Nanobody changes against a monooxygenase, variant by variant

The target is a monooxygenase, possibly one domain of it.

Target sequence: MPQDGPNVDVEIDPAHFRDVLGNYPTGVCVITASHASNGAVGIVVGSFGSVSLDPPLVAFYIGKGSGSWPQVRECGQFCVNVLGEDQLDLCGRIASRREDKFHDVAHRLTENGMPVLDDVVAYIECAIDAEIDAGDHFIVLGRVINLTTERDVGPLLFFRGGYGRFKELDE

Starting nanobody, numbered straight along the chain: QVQLVETGGGLVQPGGSLRLSCTASGFTVSSYPMTWYRQAPGKQRELVAVIGSTLGFENYTDSVRGRFTISRDNTKNMVYLQMNSLKPEDTAVYYCNVPELKSWGQGTQVTVSS

Predicted starting complex, target first:
Amino acid sequence: MPQDGPNVDVEIDPAHFRDVLGNYPTGVCVITASHASNGAVGIVVGSFGSVSLDPPLVAFYIGKGSGSWPQVRECGQFCVNVLGEDQLDLCGRIASRREDKFHDVAHRLTENGMPVLDDVVAYIECAIDAEIDAGDHFIVLGRVINLTTERDVGPLLFFRGGYGRFKELDE
Amino acid sequence: QVQLVETGGGLVQPGGSLRLSCTASGFTVSSYPMTWYRQAPGKQRELVAVIGSTLGFENYTDSVRGRFTISRDNTKNMVYLQMNSLKPEDTAVYYCNVPELKSWGQGTQVTVSS
């Protein structure tokens, strides 16, 4: 189709939105919690980031259609598991829609009762501090209770719809 | 020294109301997320309500949503749990908690009995 004339308002096309935003790389994290009725639950996010040093705050974004987010919300707390470059299969298992996706997923509970996945790069334990309505997502603010680096391995990265590894620039 | 003291528990008829208070010392309640938990006999401790520190966020477990309200009084350095439309299933020891400081109160007993 020919281009419309000047000054025609157009909506942002969702496919174009996702395509452009895919040029911004992210890590890959699993948000975990231990639900009283459902046991361990997990959500894969790429939208994790630090917010503040004082108070110590982190954030991530989660779609309002998430079936797992209400279960995490009910826990009042969560753990952020930073995935390593060797954990693509774990990422895929947690991202699946299967009800038993934590079956055979190796993890432990912290003293605060939060699941930590085995062999992650790092984990960050949080109390939920806020949930902010943001269109078709929530912005979740976590108040950091504890954090630890677990392994010295490269992170799992997501970029332009694909998964990858970090490679240092030449020195 | 961080301390939390719960008060306001008691015996109440189904459908009644109670207001629990949590008096904090050694820290400022407005600076931390605060939670209420409860533990019924023979059951695990469960979350009841949370109040955030930055944006006034509140959340509740499904079984109490619409009936309980968490709130904060910064001038008295206190957190409250207003419990309305009480049911026998609400019978438990209620605890105030500051997760970041790993601090718990001793609890206050709530008994809902006809």
């Amino acid at each position: 189709m020919p281009q419309d004339g000047p000054n025609v308002d157009v909506e942002i096309d969702p496919a174009h939105f996702r395509d452009v935003l895919g040029n911004y790389p992210t890590g890959v994290c699993v948000i975990t919690a231990s639900h009283a009725s459902n046991g361990a639950v997990g959500i894969v996010v790429g939208s994790f980031g630090s917010v503040s040093l004082d108070p110590p705050l982190v954030a991530f974004y989660i779609g309002k259609g998430s079936g797992s987010w209400p279960q995490v919300r009910e826990c009042g707390q969560f753990c952020v598991n930073v995935l390593g470059e060797d954990q693509l299969d774990l990422c895929g298992r947690i991202a699946s829609r299967r009800e038993d996706k934590f079956h055979d997923v190796a993890h432990r509970l912290t003293e605060n009762g939060m699941p930590v996945l085995d062999d992650v790069v790092a984990y960050i334990e949080c109390a939920i501090d806020a949930e902010i309505d943001a269109g078709d997502h929530f912005i979740v603010l976590g108040r950091v209770i504890n954090l630890t680096t677990e392994r010295d391995v490269g992170p799992l990265l997501f970029f332009r719809g694909g998964y990858g590894r970090f490679k240092e620039l030449d020195e | 020294q961080v301390q939390l003291v719960e008060t306001g528990g008691g015996l109440v008829q189904p459908g009644g109301s109670l207001r629990l208070s949590c008096t904090a010392s050694g820290f400022t309640v407005s600076s931390y997320p605060m939670t209420w938990y409860r533990q019924a006999p023979g059951k695990q401790r469960e979350l009841v309500a949370v109040i955030g520190s930055t944006l006034g966020f509140e959340n509740y477990t499904d079984s109490v949503r619409g009936r309980f309200t968490i709130s904060r009084d910064n001038t008295k350095n206190m957190v409250y749990l207003q419990m309305n439309s009480l049911k026998p299933e609400d019978t438990a020891v209620y605890y105030c908690n500051v997760p970041e400081l790993k601090s718990w109160g001793q609890g206050t007993q709530v008994t809902v009995s006809s």

Nothing here was measured in a lab: the structures and the binding outcomes alike are computational predictions.

The first variant carried T54Y, F57T and K102R. The model's output for the three together was impaired binding to the target, so the start remained the current lead. In CDR2, the binder's T54 had hydrogen-bonded to the target's D129, while F57 packed on I128, D129, A130 and E131. K102, in CDR3, only grazed N112. The variant's own pose was too uncertain to read. F57T probably hurt by swapping a large aromatic for a small polar side chain, though the trial can't separate the three changes.

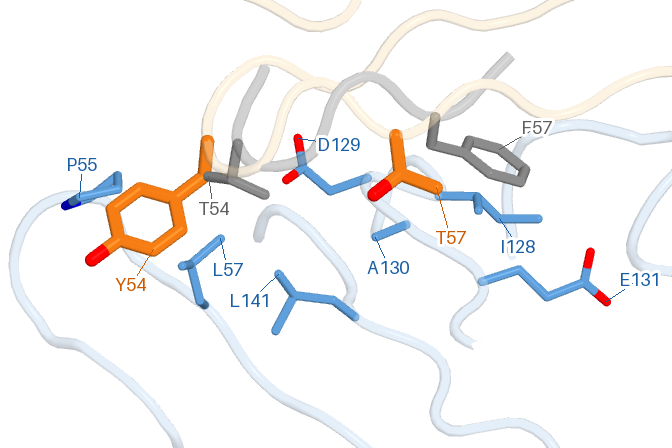
T54Y and F57T near target residues L57, D129, A130 and E131, with the old side chains gray, the new ones orange and the target's residues blue. Each close-up shows one of several predicted models, with close polar atoms joined by dashes; the text follows the consensus of the predictions, so the two can differ.

The second variant paired N59P with K102E. Following these changes, the modelled complex showed impaired binding, and neither was kept. N59, at the end of CDR2, had used its side chain to hydrogen-bond to the backbone of the target's R73, and it also packed against that residue. K102 had only its faint contact with N112. No dependable new contacts were predicted. A likely factor is that proline's side chain cannot make the hydrogen bond asparagine made.

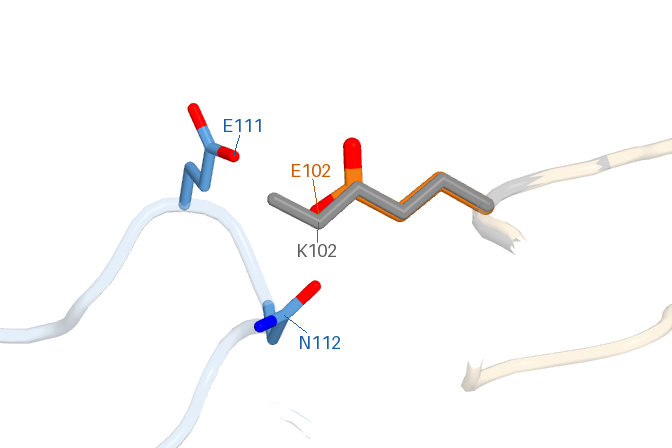
K102E laid onto the earlier design's pose, with target residues E111 and N112.

Next came T54M with P99R. The predicted effect on binding, judged against the current lead, was a reduction, and the lead stood. T54 lost its place as a hydrogen-bonding partner for D129. P99, in CDR3, had sat against A127 and I145 of the target. The new contacts couldn't be read with confidence, but arginine probably suits that spot poorly, being long and charged where a compact, nonpolar residue had packed.

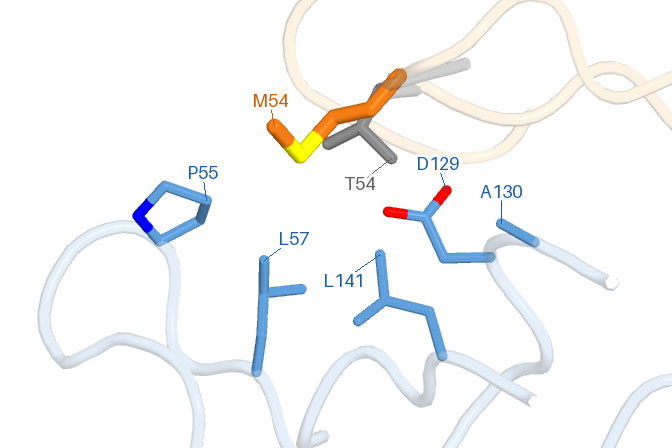
T54M near target residues P55, L57, D129, A130 and L141.

The fourth variant changed two CDR2 neighbours, S53Y and T54R. Once both were in the sequence, affinity was predicted to be lower, so the lead was again unchanged. S53 had been busy: its backbone hydrogen-bonded to D129, and there were further hydrogen bonds to D129 and R143. T54 also bonded to D129. The model didn't settle on a trustworthy arrangement for the replacements. Both are much larger than what they replaced, which may be why they fitted badly.

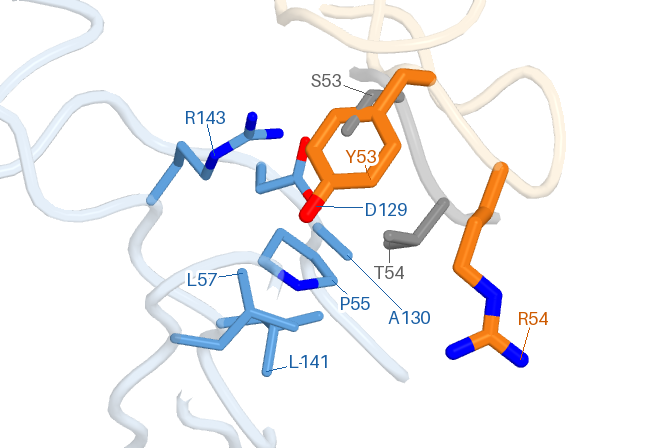
S53Y and T54R laid onto the earlier design's pose, with target residues D129, A130, L141 and R143.

Then S31Y and T54I were tried together. For this pair, predicted binding to the target was higher, and the variant became the current lead. S31, in CDR1, had offered only a backbone hydrogen bond to R143. Y31 kept that, added a hydrogen bond to the target's D54 and packed on P55. I54 gave up threonine's hydrogen bond to D129 for light touches on L57, D129 and L141. The larger, aromatic tyrosine plausibly helped by reaching more of the target, but the changes weren't tested apart.

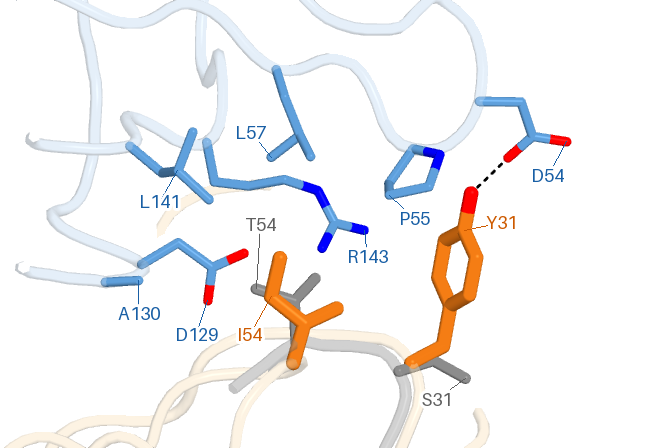
S31Y and T54I near target residues D54, P55, L57, D129, L141 and R143.

S53A and E58I followed, both in CDR2. The model's output was strongly impaired binding, and the lead kept S53 and E58. Alanine cannot make the side-chain hydrogen bonds that serine can, a possible cost given S53's bonds to D129 and R143. E58 had no steady contact with the target, so nothing at the interface explains an effect from that position. The predicted pose was too unsure to say more.

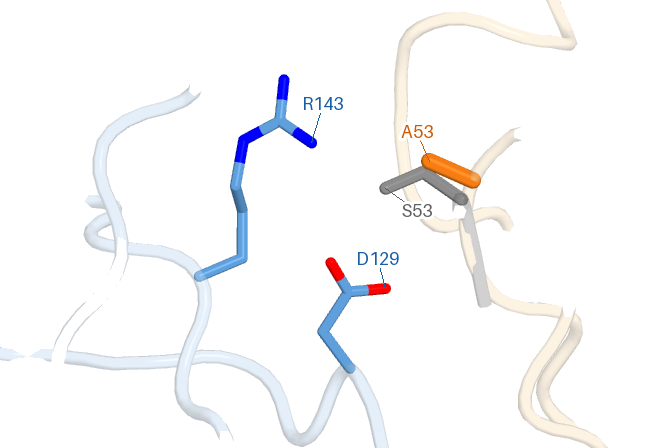
S53A laid onto the earlier design's pose, with target residues D129 and R143.

The seventh variant combined P33L, S53G and F57L. Following these changes, the modelled complex showed far weaker binding, and all three were dropped. P33, in CDR1, had packed on D129 and R143; S53 held its hydrogen bonds to the same two residues; and F57 covered the strand from I128 to E131. No reliable contacts could be read afterwards. Leucine is still hydrophobic but not aromatic, so losing the ring at 57 may have mattered, alongside the other two changes.

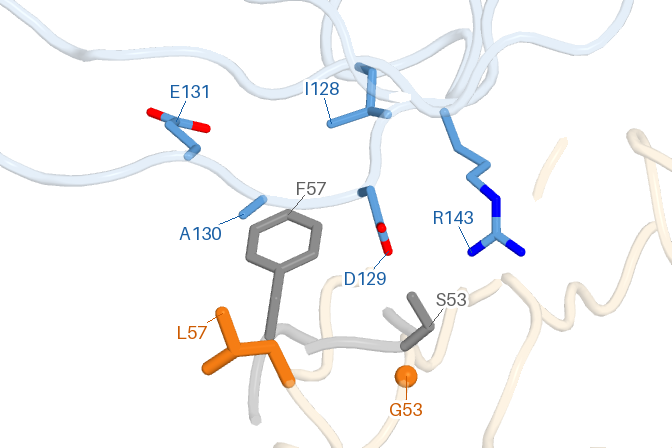
S53G and F57L laid onto the earlier design's pose, with target residues I128, D129, A130, E131 and R143.

S53A and E58I then came back with a third change, L55G. The predicted effect of the trio, judged against the current lead, was an improvement, and it became the new lead. A53 kept the backbone hydrogen bond to D129 but not serine's other bonds. L55 had packed on I132; G55 instead made a backbone hydrogen bond to D129. I58 still had no steady contact. Elsewhere, P33 gained A127 but lost D129, V50 gained G76, I54 gained P55, P99 lost A127, and E100 lost its packing on R143. Since S53A and E58I without L55G had scored far below the same lead, L55G made the difference in this setting. Its small size may have let the loop sit better.

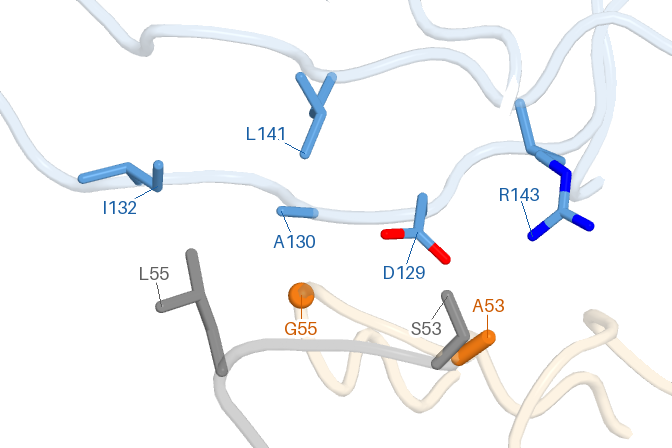
S53A and L55G near target residues D129, A130, I132, L141 and R143.

On that lead, P33Q and F57Y were tried. Once they were in the sequence, affinity was predicted to be much lower, so P33 and F57 stayed. P33 had been packing on A127 and R143. F57 now reached R73 as well as I128 through E131, and its backbone paired with that of D129. The new pose was not clear enough to compare. Glutamine puts a polar side chain where proline had packed, which may have contributed; tyrosine is a milder swap, and its share is unknown.

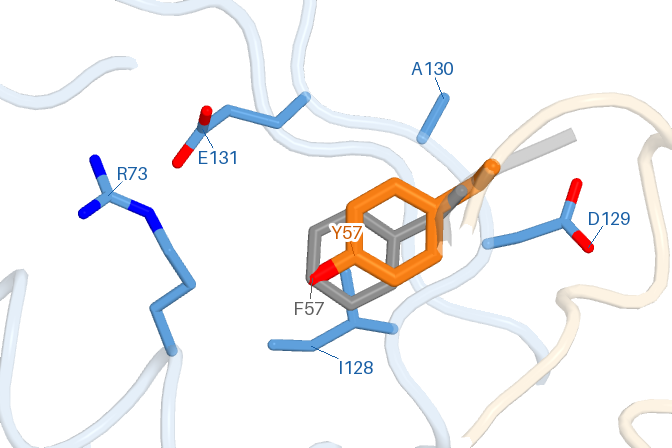
F57Y laid onto the earlier design's pose, with target residues R73, I128, D129, A130 and E131.

The tenth variant carried G52L and I54F, again in CDR2. For these changes, predicted binding to the target was far lower, and the lead didn't move. G52 had only brushed I128 and D129, while I54 packed on P55 and made a backbone hydrogen bond to D129. The model offered no firm contacts for either newcomer. Both side chains are bigger than the ones they replaced, so crowding is a reasonable guess.

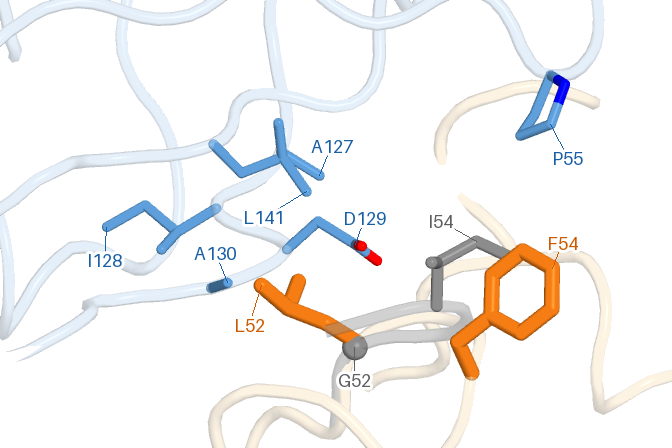
G52L and I54F laid onto the earlier design's pose, with target residues P55, I128, D129, A130 and L141.

Y31F, F57Y and E100K came next, spread over all three CDRs. The model's output was severely impaired binding, and none was carried forward. Y31 had hydrogen-bonded to D54 and packed on P55 and R143; F57 had its broad contact with the 128-to-131 strand; and E100 formed a salt bridge with R143. The altered contacts couldn't be resolved. E100K probably did harm, because it sets a positive charge facing the target's positive R143.

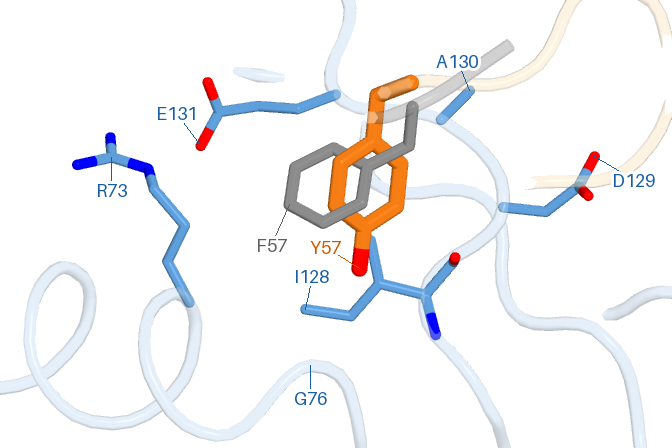
F57Y laid onto the earlier design's pose, with target residues R73, G76, I128, D129, A130 and E131.

The twelfth variant combined Y32E in CDR1 with E100A in CDR3. Following these changes, the modelled complex showed greatly improved binding, and it became the current lead. Y32 had barely touched R143, whereas E32 formed a salt bridge with it. E100 gave up its own salt bridge, and A100 packed on R143 instead. P33 regained D129 and P99 regained A127, while Y31 lost its backbone hydrogen bond to R143. The opposite charge was thus kept but moved from position 100 to 32. That fits a good outcome, though the contacts don't explain its size.

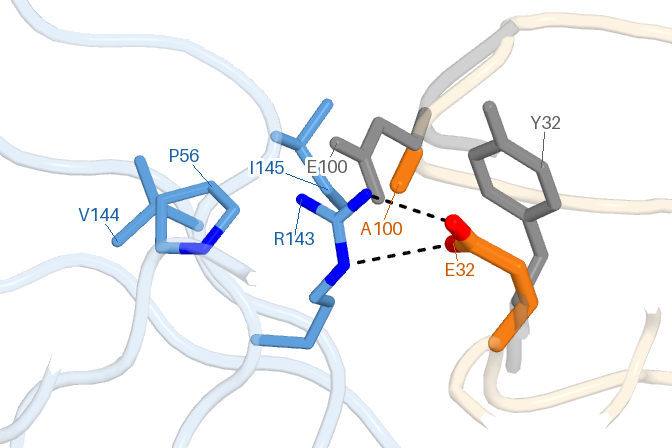
Y32E and E100A near target residues R143, V144 and I145.

From there, Y31H, A53L and I54K were tried. The predicted effect on binding, judged against the current lead, was a large reduction, so the lead held. Y31 had been packing on P55, as had I54, and the backbones of A53 and I54 both hydrogen-bonded to D129. No confident replacement contacts emerged. Lysine puts a charge where isoleucine had packed on P55, a probable penalty, but the other two changes may share the blame.

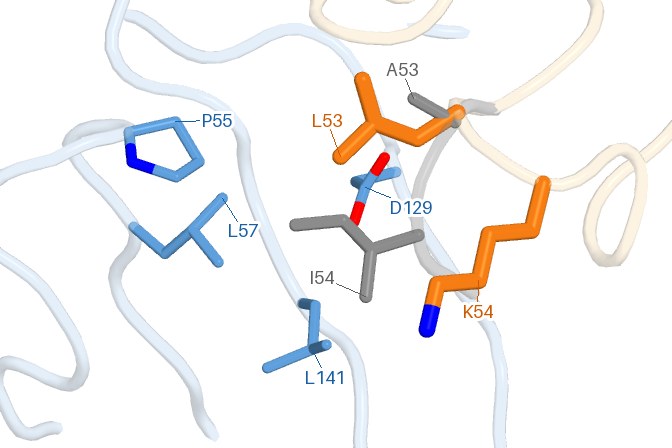
A53L and I54K near target residues P55, L57, D129 and L141.

The next variant held G52P and F57E. Once both were in place, affinity was predicted to be much lower, and the lead was kept. G52 had made only slight contact with I128 and D129, while F57 had its wide packing and its backbone pairing with D129. The resulting pose was not trustworthy. Glutamate likely suffered from its negative charge, since D129 and E131 on the target are negative too.

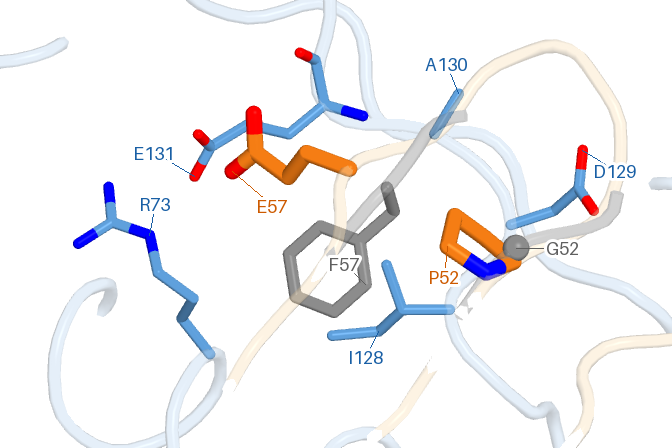
G52P and F57E laid onto the earlier design's pose, with target residues R73, I128, D129, A130 and E131.

Y31K and G56K followed. For this pair, predicted binding to the target was lower, so Y31 and G56 stayed. This time the contacts were readable. Y31 had packed on P55, but K31 only skimmed R143, a residue of the same charge. G56 had paired backbone to backbone with D129, and K56 made no lasting contact. F57 also lost its backbone pairing and packing with D129, while I54 gained L141. Losing the tyrosine's aromatic contact probably hurt, as did the weaker hold on D129.

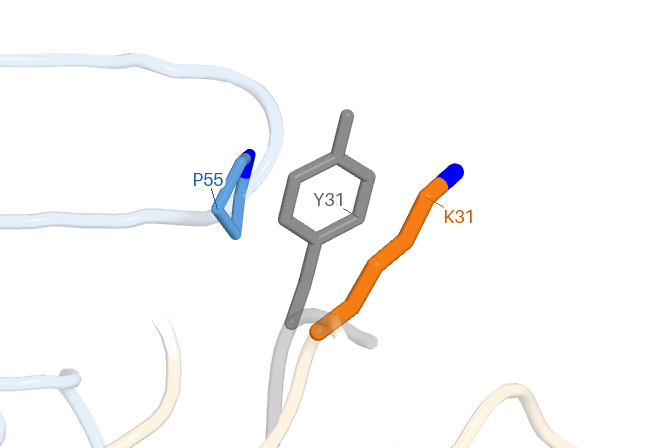
Y31K near target residue P55.

The sixteenth variant carried Y31F, A53D and A100G. The model's output was badly impaired binding, and the lead stood. Y31's packing on P55, A53's backbone hydrogen bond to D129 and A100's packing on R143 were all at stake, with no clear view of what replaced them. A53D probably counted against it, as it brings a negative charge close to the negative D129.

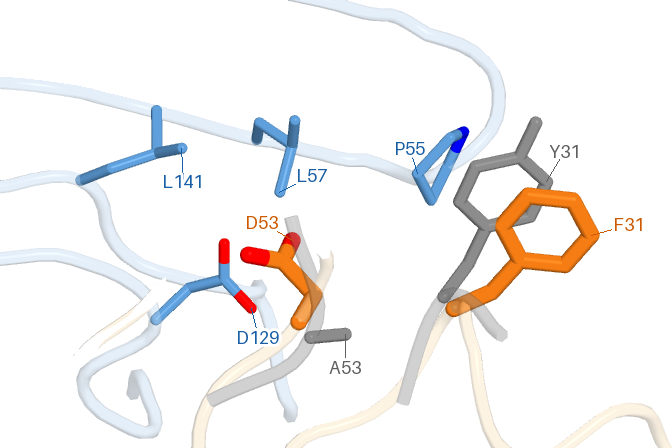
Y31F and A53D laid onto the earlier design's pose, with target residues P55, L57, D129 and L141.

The last variant combined P33K, A53H and G55Y. Following these changes, the modelled complex showed much weaker binding, and none was adopted. P33 had packed on A127, D129 and R143, and A53 and G55 each gave D129 a backbone hydrogen bond. The new contacts were again unreadable. Histidine and tyrosine are far bulkier than alanine and glycine, so CDR2 may have been pushed out of place.

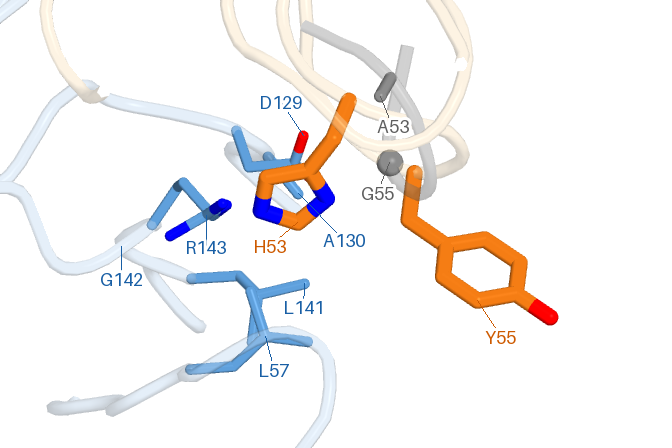
A53H and G55Y laid onto the earlier design's pose, with target residues D129, A130, L141, G142 and R143.

The best design overall is therefore the twelfth variant, predicted to bind far better than the start, with a moderately confident interface. It differs by S31Y, Y32E, S53A, T54I, L55G, E58I and E100A.

Final sequence: QVQLVETGGGLVQPGGSLRLSCTASGFTVSYEPMTWYRQAPGKQRELVAVIGAIGGFINYTDSVRGRFTISRDNTKNMVYLQMNSLKPEDTAVYYCNVPALKSWGQGTQVTVSS

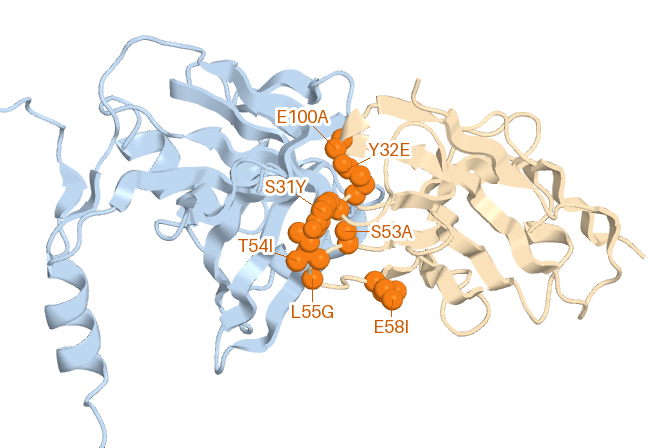
The whole final complex, with the target pale blue, the binder pale orange and the side chains that differ from the start as orange spheres.

What do the predictions favor against this target? Keep F57, the broad aromatic contact on the strand from I128 to E131: threonine, leucine, tyrosine and glutamate all appeared in losing variants, though never alone. Keep CDR2 compact around D129, with alanine at 53, glycine at 55 and glycine at 52 and 56. Larger residues at these positions lost wherever they replaced the small ones, and S53A did well only alongside L55G. At 54, isoleucine is the choice so far; tyrosine, methionine, arginine, phenylalanine and lysine all came in losing combinations, so being hydrophobic is not enough.

R143 wants a negative partner. Glutamate at 32 with alanine at 100 did best, while lysine at 100 was in a losing set. Tyrosine at 31 suits P55 better than phenylalanine, histidine or lysine seemed to. Proline at 33 and 99 and asparagine at 59 are best left alone, since every variant that changed them lost. Avoid adding negative charge beside D129 and E131, or positive charge beside R143. Position 58 has no steady contact, so it offers little to build on. Most changes were tested in groups, so treat the single-residue lessons as leads to check one at a time.